User: The target is a bacterial polymer-forming cytoskeletal protein.

Target sequence: MANTTIGSSIVIEGEITSQEAVVVQGTVKGKIETSQSVFVENSATVEADVTGESVEVSGNVTGNVDAQTRVEIKAEGSMVGDVKSPRILIADGARYKGSIDMGQ

Starting binder: GPPLSLKMDVEIEGNEEEEDEDGKGVSPTALRLAKAFVEAYPKSVPVDEYLEIFKGNFSPEALRYIKRQIKKINQ

In silico complex, binder last:
């Protein structure tokens, strides 16, 4: 199983399109789109719209998130923006502000 | 066919101290979300159909809370 990792010292302004899981440890501004999972780790800052199969937020996300199966905001995570996903899990400790759309 | 779509505005600040007498056994964050789902409930939908949409998102205790609160509203 391959993934794409954006290391903690990397800053990307642009669009990331992938067919692999995307692991973000650094900074992404713009757009992340993959057919698989997106993991935004504790060190990451994402100012982007994010589309994936599932999206897990342990770092900071500002932007809209569209997930095919679920979005999970971990205890360390913080997100501002709209979520579209059939499932959303928000752990105790997490921060979230926005609109949630759980269309079926 | 037309899917059921549910939109709700949510704010969770990370130090939730949410409480409700009817919500014992539901964590503060889960309770905050459960209240948002109660507020978003479309009265035209039977409560059990509404709850079926969200079984994977809530514990059994939280689902019971949501159902109880919706039944109070429908009285």
């Amino acid at each position: 199983m391959a993934n794409t990792t954006i290391g903690s010292s990397i800053v990307i302004e642009g669009e990331i399109t992938s067919q692999e899981a995307v692991v973000v440890q650094g900074t992404v501004k713009g757009k992340i789109e993959t057919s698989q999972s997106v993991f935004v780790e504790n060190s990451a800052t994402v100012e982007a719209d994010v589309t994936g199969e599932s999206v897990e937020v342990s770092g900071n996300v500002t932007g809209n998130v569209d997930a095919q199966t679920r979005v999970e905001i971990k205890a360390e995570g913080s997100m501002v923006g709209d979520v579209k996903s059939p499932r959303i899990l928000i752990a105790d400790g997490a921060r979230y502000k926005g609109s949630i759309d759980m269309g079926q | 066919g037309p899917p059921l779509s549910l939109k709700m505005d949510v704010e969770i600040e990370g130090n939730e101290e949410e409480e409700d007498e009817d919500g014992k056994g539901v964590s503060p964050t889960a309770l905050r979300l459960a209240k948002a789902f109660v507020e978003a409930y479309p009265k035209s939908v039977p409560v059990d159909e509404y709850l079926e949409i969200f079984k994977g998102n809530f514990s059994p205790e939280a689902l019971r809370y949501i159902k109880r609160q919706i039944k109070k509203i429908n009285q």

Model: All structures and outcomes here come from computed predictions, not from measurements.

User: What does L6V+F54Y do in the first round?

Model: It is predicted to bind better and becomes the template, the design that further edits build on. In a binder loop, Val6 keeps leucine's backbone hydrogen bond to target Met102, while Tyr54 in helix 2 rests against that methionine as phenylalanine did. Elsewhere, binder Met8, Thr29 and Asn57 gain contacts with target Met102, Ala91 and Pro86, respectively. The fit may be snugger, but neither edit can be credited alone.

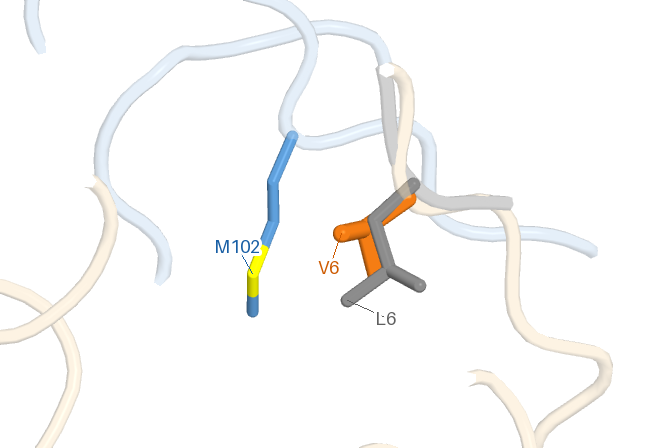
L6V beside target Met102, with the old side chain gray, the new one orange and the target blue. These views use one predicted model apiece and draw its polar contacts as dashes; the discussion ignores those that don't recur across predictions.

User: What about V10L+F58W?

Model: Predicted binding is better, so both edits join the template. Leu10, in the binder's strand, keeps valine's contacts with target Tyr96 and Gly98 but leaves Ile100. Binder loop residue 58 goes from grazing target Met102 to no lasting contact. The benefit may be indirect: binder Ile12 now meets target Tyr96, Leu33 meets Ile88, and Tyr54 hydrogen-bonds to the Met102 backbone, although Asn57 loses its bond to Pro86.

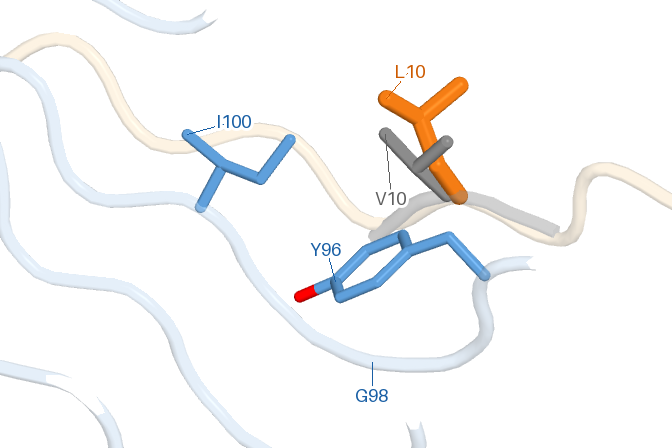
V10L with target Tyr96, Gly98 and Ile100.

User: And V45A+L63V?

Model: This variant is predicted to bind worse, and the template stays. Neither position, in a loop and helix 3, steadily touches the target before or after. Target Gln104 trades a hydrogen bond with binder Leu4 for one with Ile53, which does not clearly explain the decline.

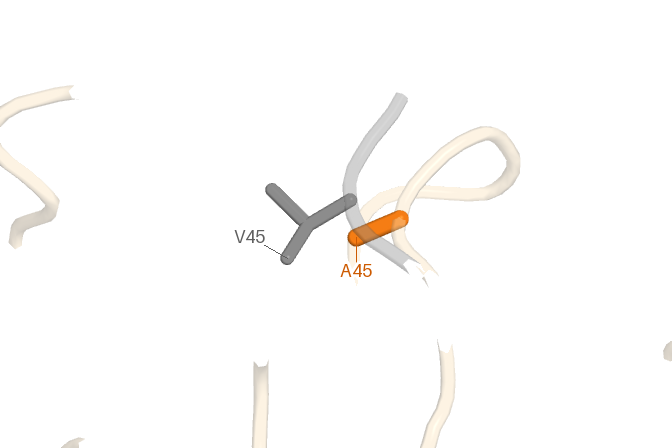
V45A, with no target residue near enough to draw.

User: How does L10F+E13T fare?

Model: It is predicted to bind far worse. Binder Phe10 packs against target Ile100 instead of Tyr96, and binder Leu33 loses target Ile88. Loop position 13 stays peripheral, so the bulky ring is the likelier cause.

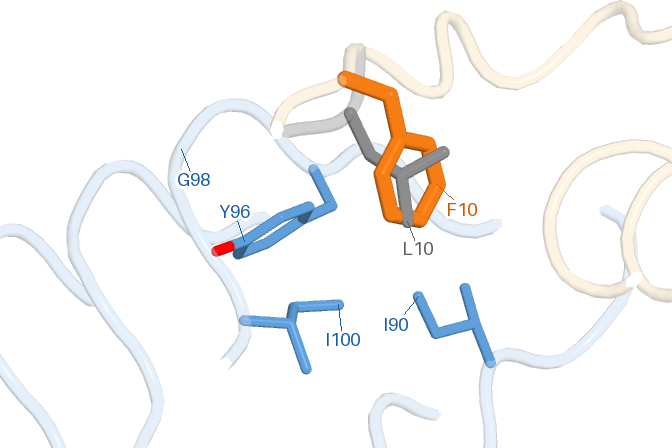
L10F with target Ile90, Tyr96, Gly98 and Ile100.

User: What happens with S27I+Y54D?

Model: The prediction is far worse binding. Isoleucine in the binder's loop cannot reproduce Ser27's hydrogen bond to target Asp92. Short, charged Asp54 gives up tyrosine's hydrogen bond and its packing against target Met102 and Gln104. Either loss could matter.

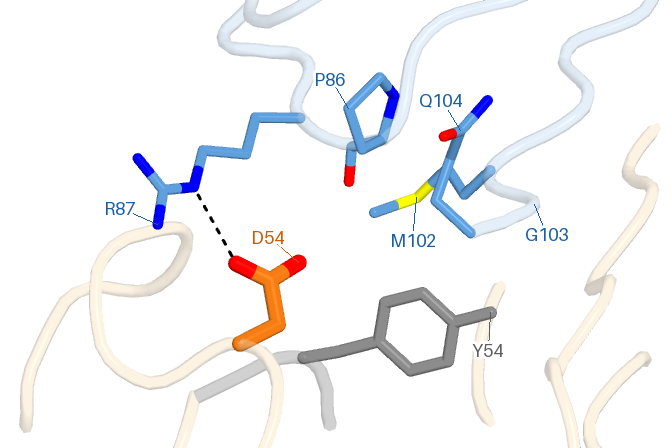
Y54D near target Pro86, Arg87, Met102 and Gln104.

User: And D9S+Y54H?

Model: That pair is predicted to bind worse. Ser9 in the binder's strand preserves aspartate's hydrogen bond to target Ser99, whereas His54 only brushes target Met102. The smaller ring probably cannot match tyrosine's reach.

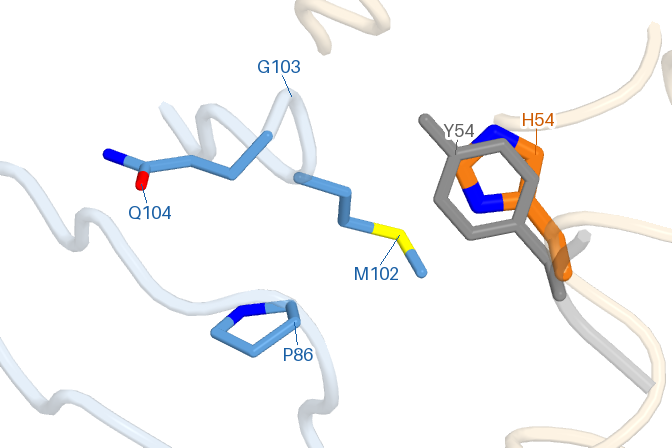
Y54H near target Pro86, Met102 and Gln104.

User: What comes of P3N+V6K?

Model: Binding is predicted to be far worse. Binder Pro3 had little contact to lose, but Val6 both packed against target Met102 and bonded to its backbone. Lys6 does neither, and binder Leu4 loses its bond to target Gln104. A charge seems poorly suited beside the nonpolar methionine.

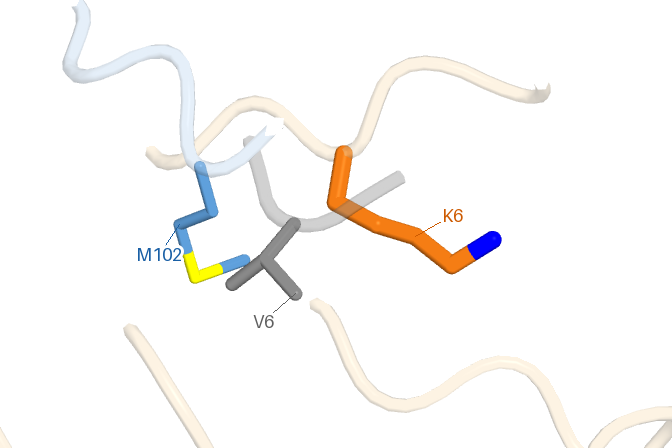
V6K beside target Met102.

User: How about V6N+N57L?

Model: It is predicted to bind far worse, with no reliable placement on the target. In the template, Val6 and helix 2's Asn57 both touch target Met102, and Asn57 hydrogen-bonds to the target's Ile88 backbone. Leucine's side chain cannot make that bond, and Asn6 puts a polar group at a greasy contact, so both may contribute.

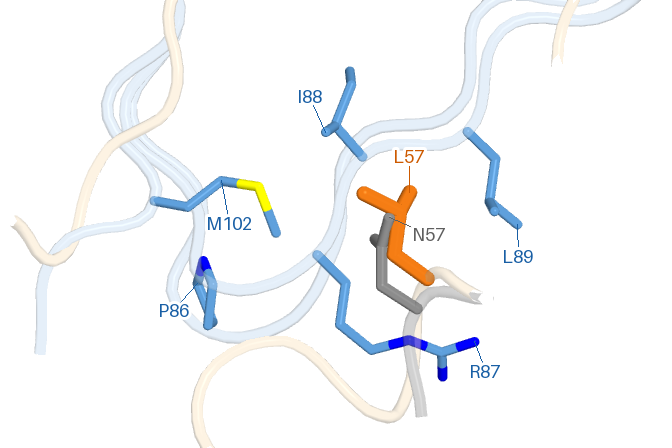
N57L, overlaid on the template's pose, near target Arg87, Ile88 and Met102.

User: What does E11Q+E13D change?

Model: Predicted binding is about the same, and the template is kept. Binder Gln11 loosens glutamate's contact with target Lys97, while Asp13, like Glu13, only skims target Ala94 and Arg95. Both positions appear to tolerate conservative edits.

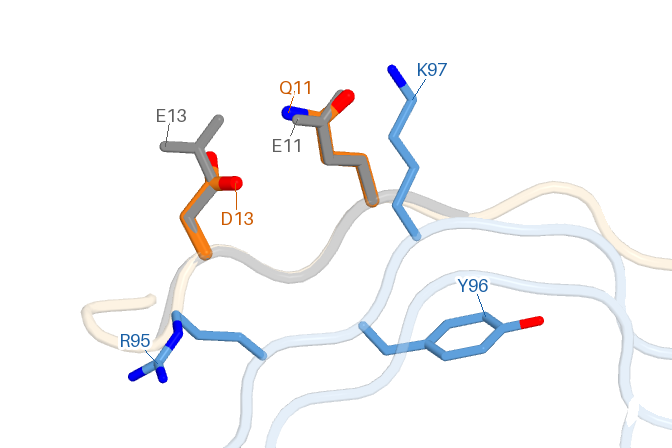
E11Q+E13D with target Arg95, Tyr96 and Lys97.

User: And L4P+L10V?

Model: This design is predicted to bind far worse. Proline, which lacks a backbone NH, loses the bond from binder Leu4 to target Gln104. Val10 regains target Ile100, but binder Leu33's packing and Tyr54's hydrogen bond, both acquired in the second round, disappear. The two effects cannot be separated.

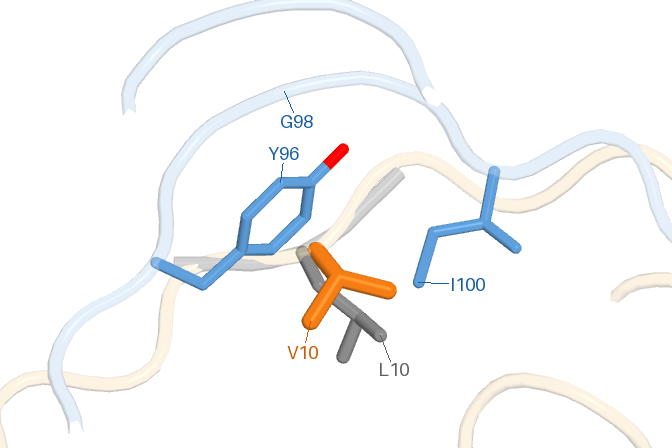
L10V with target Tyr96, Gly98 and Ile100.

User: What about L10N+E13D?

Model: Far worse binding is predicted, and the binder's position becomes uncertain. Since E13D was tolerated alongside E11Q, suspicion falls on Asn10, a polar replacement for the leucine that lay against target Tyr96.

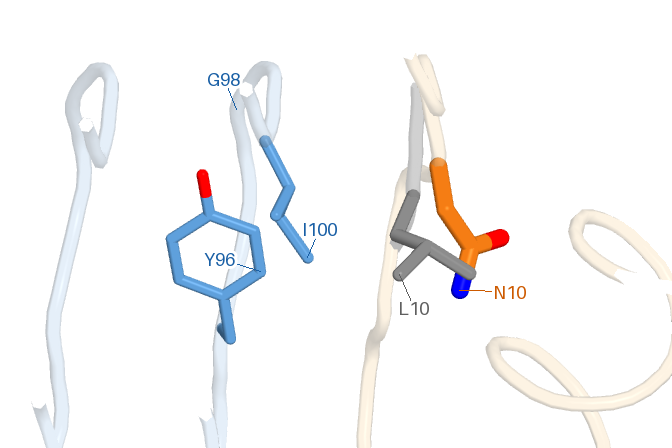
L10N with target Tyr96, Gly98 and Ile100.

User: How does T29V+Y54M do?

Model: It is predicted to bind far worse. Val29, in binder helix 1, resembles threonine in shape and still touches target Ile90 and Asp92, but it lacks the hydroxyl, and hydrogen bonding to Asp92 vanishes. Met54 still meets target Met102, without tyrosine's hydrogen bond. Packing alone seems insufficient at one or both sites.

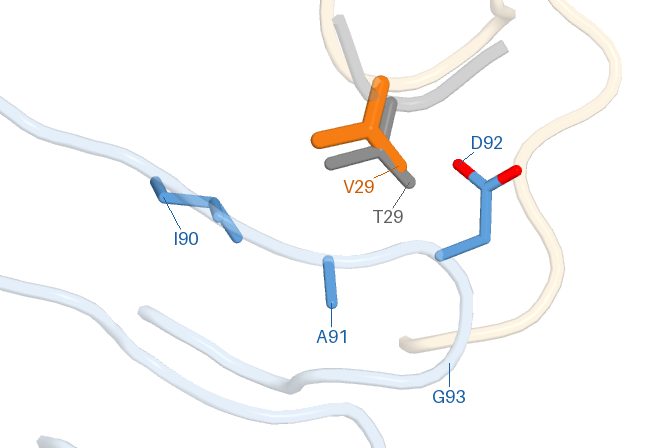
T29V with target Ile90, Ala91 and Asp92.

User: And P28H+T29Y?

Model: The pair is predicted to bind far worse, and no dependable arrangement emerges. Binder Pro28 only grazed target Asp92, whereas Thr29 nestled against target Ile90, Ala91 and Asp92. Tyrosine may be too large there, though replacing proline could also disturb the start of the helix.

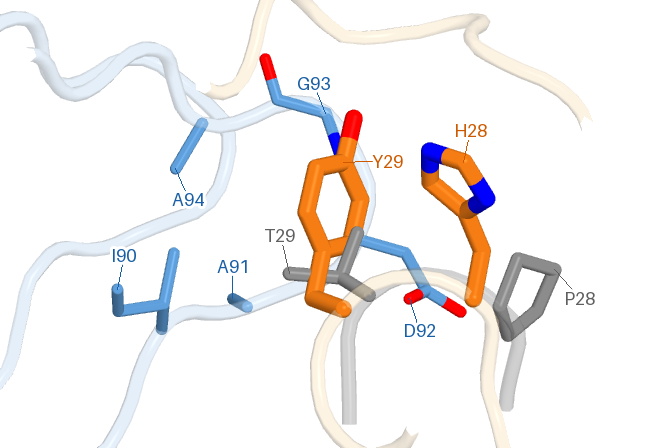
P28H+T29Y beside target Ile90 through Ala94.

User: What follows from M8V+L10W?

Model: Predicted binding is far worse, with no trustworthy pose. In the template's strand, Met8 pairs with the target's Ile100 backbone and packs against Ile100 and Met102. Valine may fall short of them, while tryptophan may crowd Leu10's place beside target Tyr96.

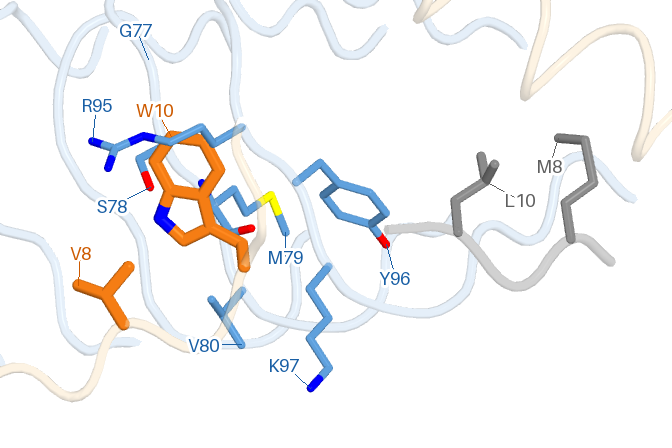
M8V+L10W, overlaid on the template's pose, near target Met79, Val80 and Tyr96.

User: What about E13D+G14V?

Model: It is predicted to bind far worse. Binder Asp13 gains a salt bridge to target Arg95, yet Val14 loses glycine's backbone bond to target Ala94, and binder Ile12 stops packing against target Tyr96. The loop may need a shape that glycine adopts more easily.

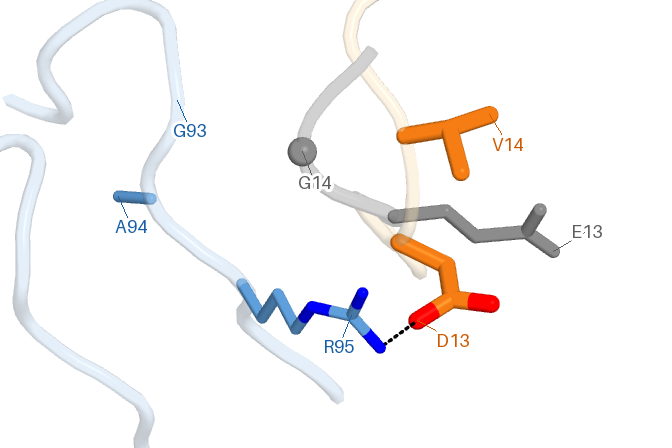
E13D+G14V with target Gly93, Ala94 and Arg95.

User: And L10F+G14N?

Model: This too is predicted to bind far worse. Binder Phe10 touches both Tyr96 and Ile100 of the target, but binder Leu33 again loses Ile88. Asn14 drops the bond to target Ala94, and binder Leu4's bond and Ile12's packing against Tyr96 also go. Both edits plausibly contribute.

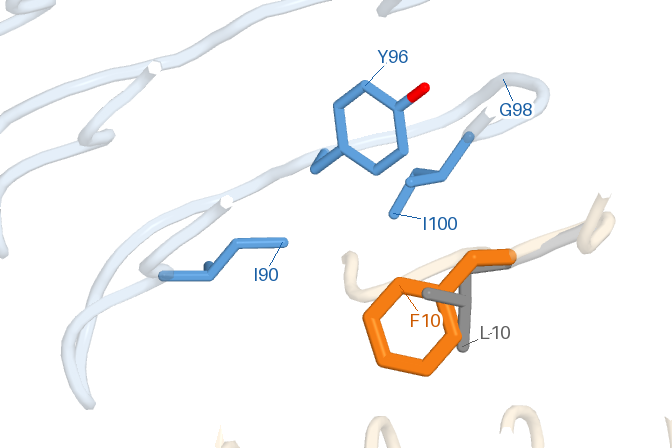
L10F among target Ile90, Tyr96, Gly98 and Ile100.

User: What does I12A+I53R do?

Model: The result is far worse predicted binding. Binder Ala12 keeps the backbone bond to target Tyr96 but loses isoleucine's packing against Ile90 and Tyr96. In helix 2, Arg53 replaces packing against target Gln104 with a backbone hydrogen bond. Lost nonpolar contact is a likely cause, though neither edit is isolated.

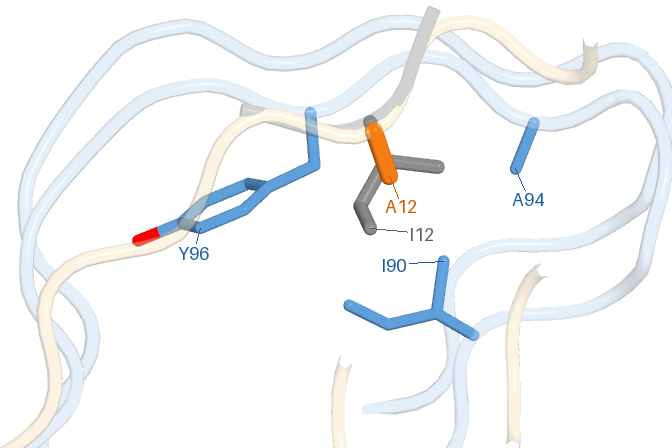
I12A with target Ile90, Ala94 and Tyr96.

User: Which design is best overall?

Model: The template carrying L6V+V10L+F54Y+F58W is predicted to bind far better than the start, with a confidently modelled interface.

Its sequence: GPPLSVKMDLEIEGNEEEEDEDGKGVSPTALRLAKAFVEAYPKSVPVDEYLEIYKGNWSPEALRYIKRQIKKINQ

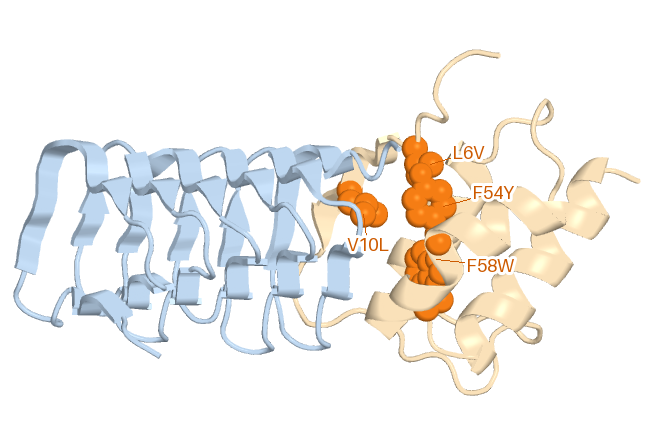
The final complex, with the target pale blue, the binder pale orange and side chains changed from the start as orange spheres.

User: What does this target want from a binder?

Model: The predictions favor an extended segment whose backbone, at binder positions 4, 6, 8, 10, 12 and 14, pairs with the target from Gln104 back to Ala94. Nonpolar Val6, Met8, Leu10 and Ile12 cover target Met102, Ile100, Tyr96 and Ile90, with medium-sized leucine preferred at 10 and glycine at 14.

Beyond that segment, they favor side chains that both pack and hydrogen-bond: binder Thr29 at target Asp92, Tyr54 at Met102, and Asn57 around Arg87 and Ile88. Binder positions 11 and 13 accept conservative changes.

Because edits came in pairs, the cautions are inferences: avoid proline at 4, polar or charged residues at 6, polar or aromatic ones at 10, smaller side chains at 8 and 12, and replacing Gly14 or the hydrogen-bonding residues at 27, 29, 54 and 57.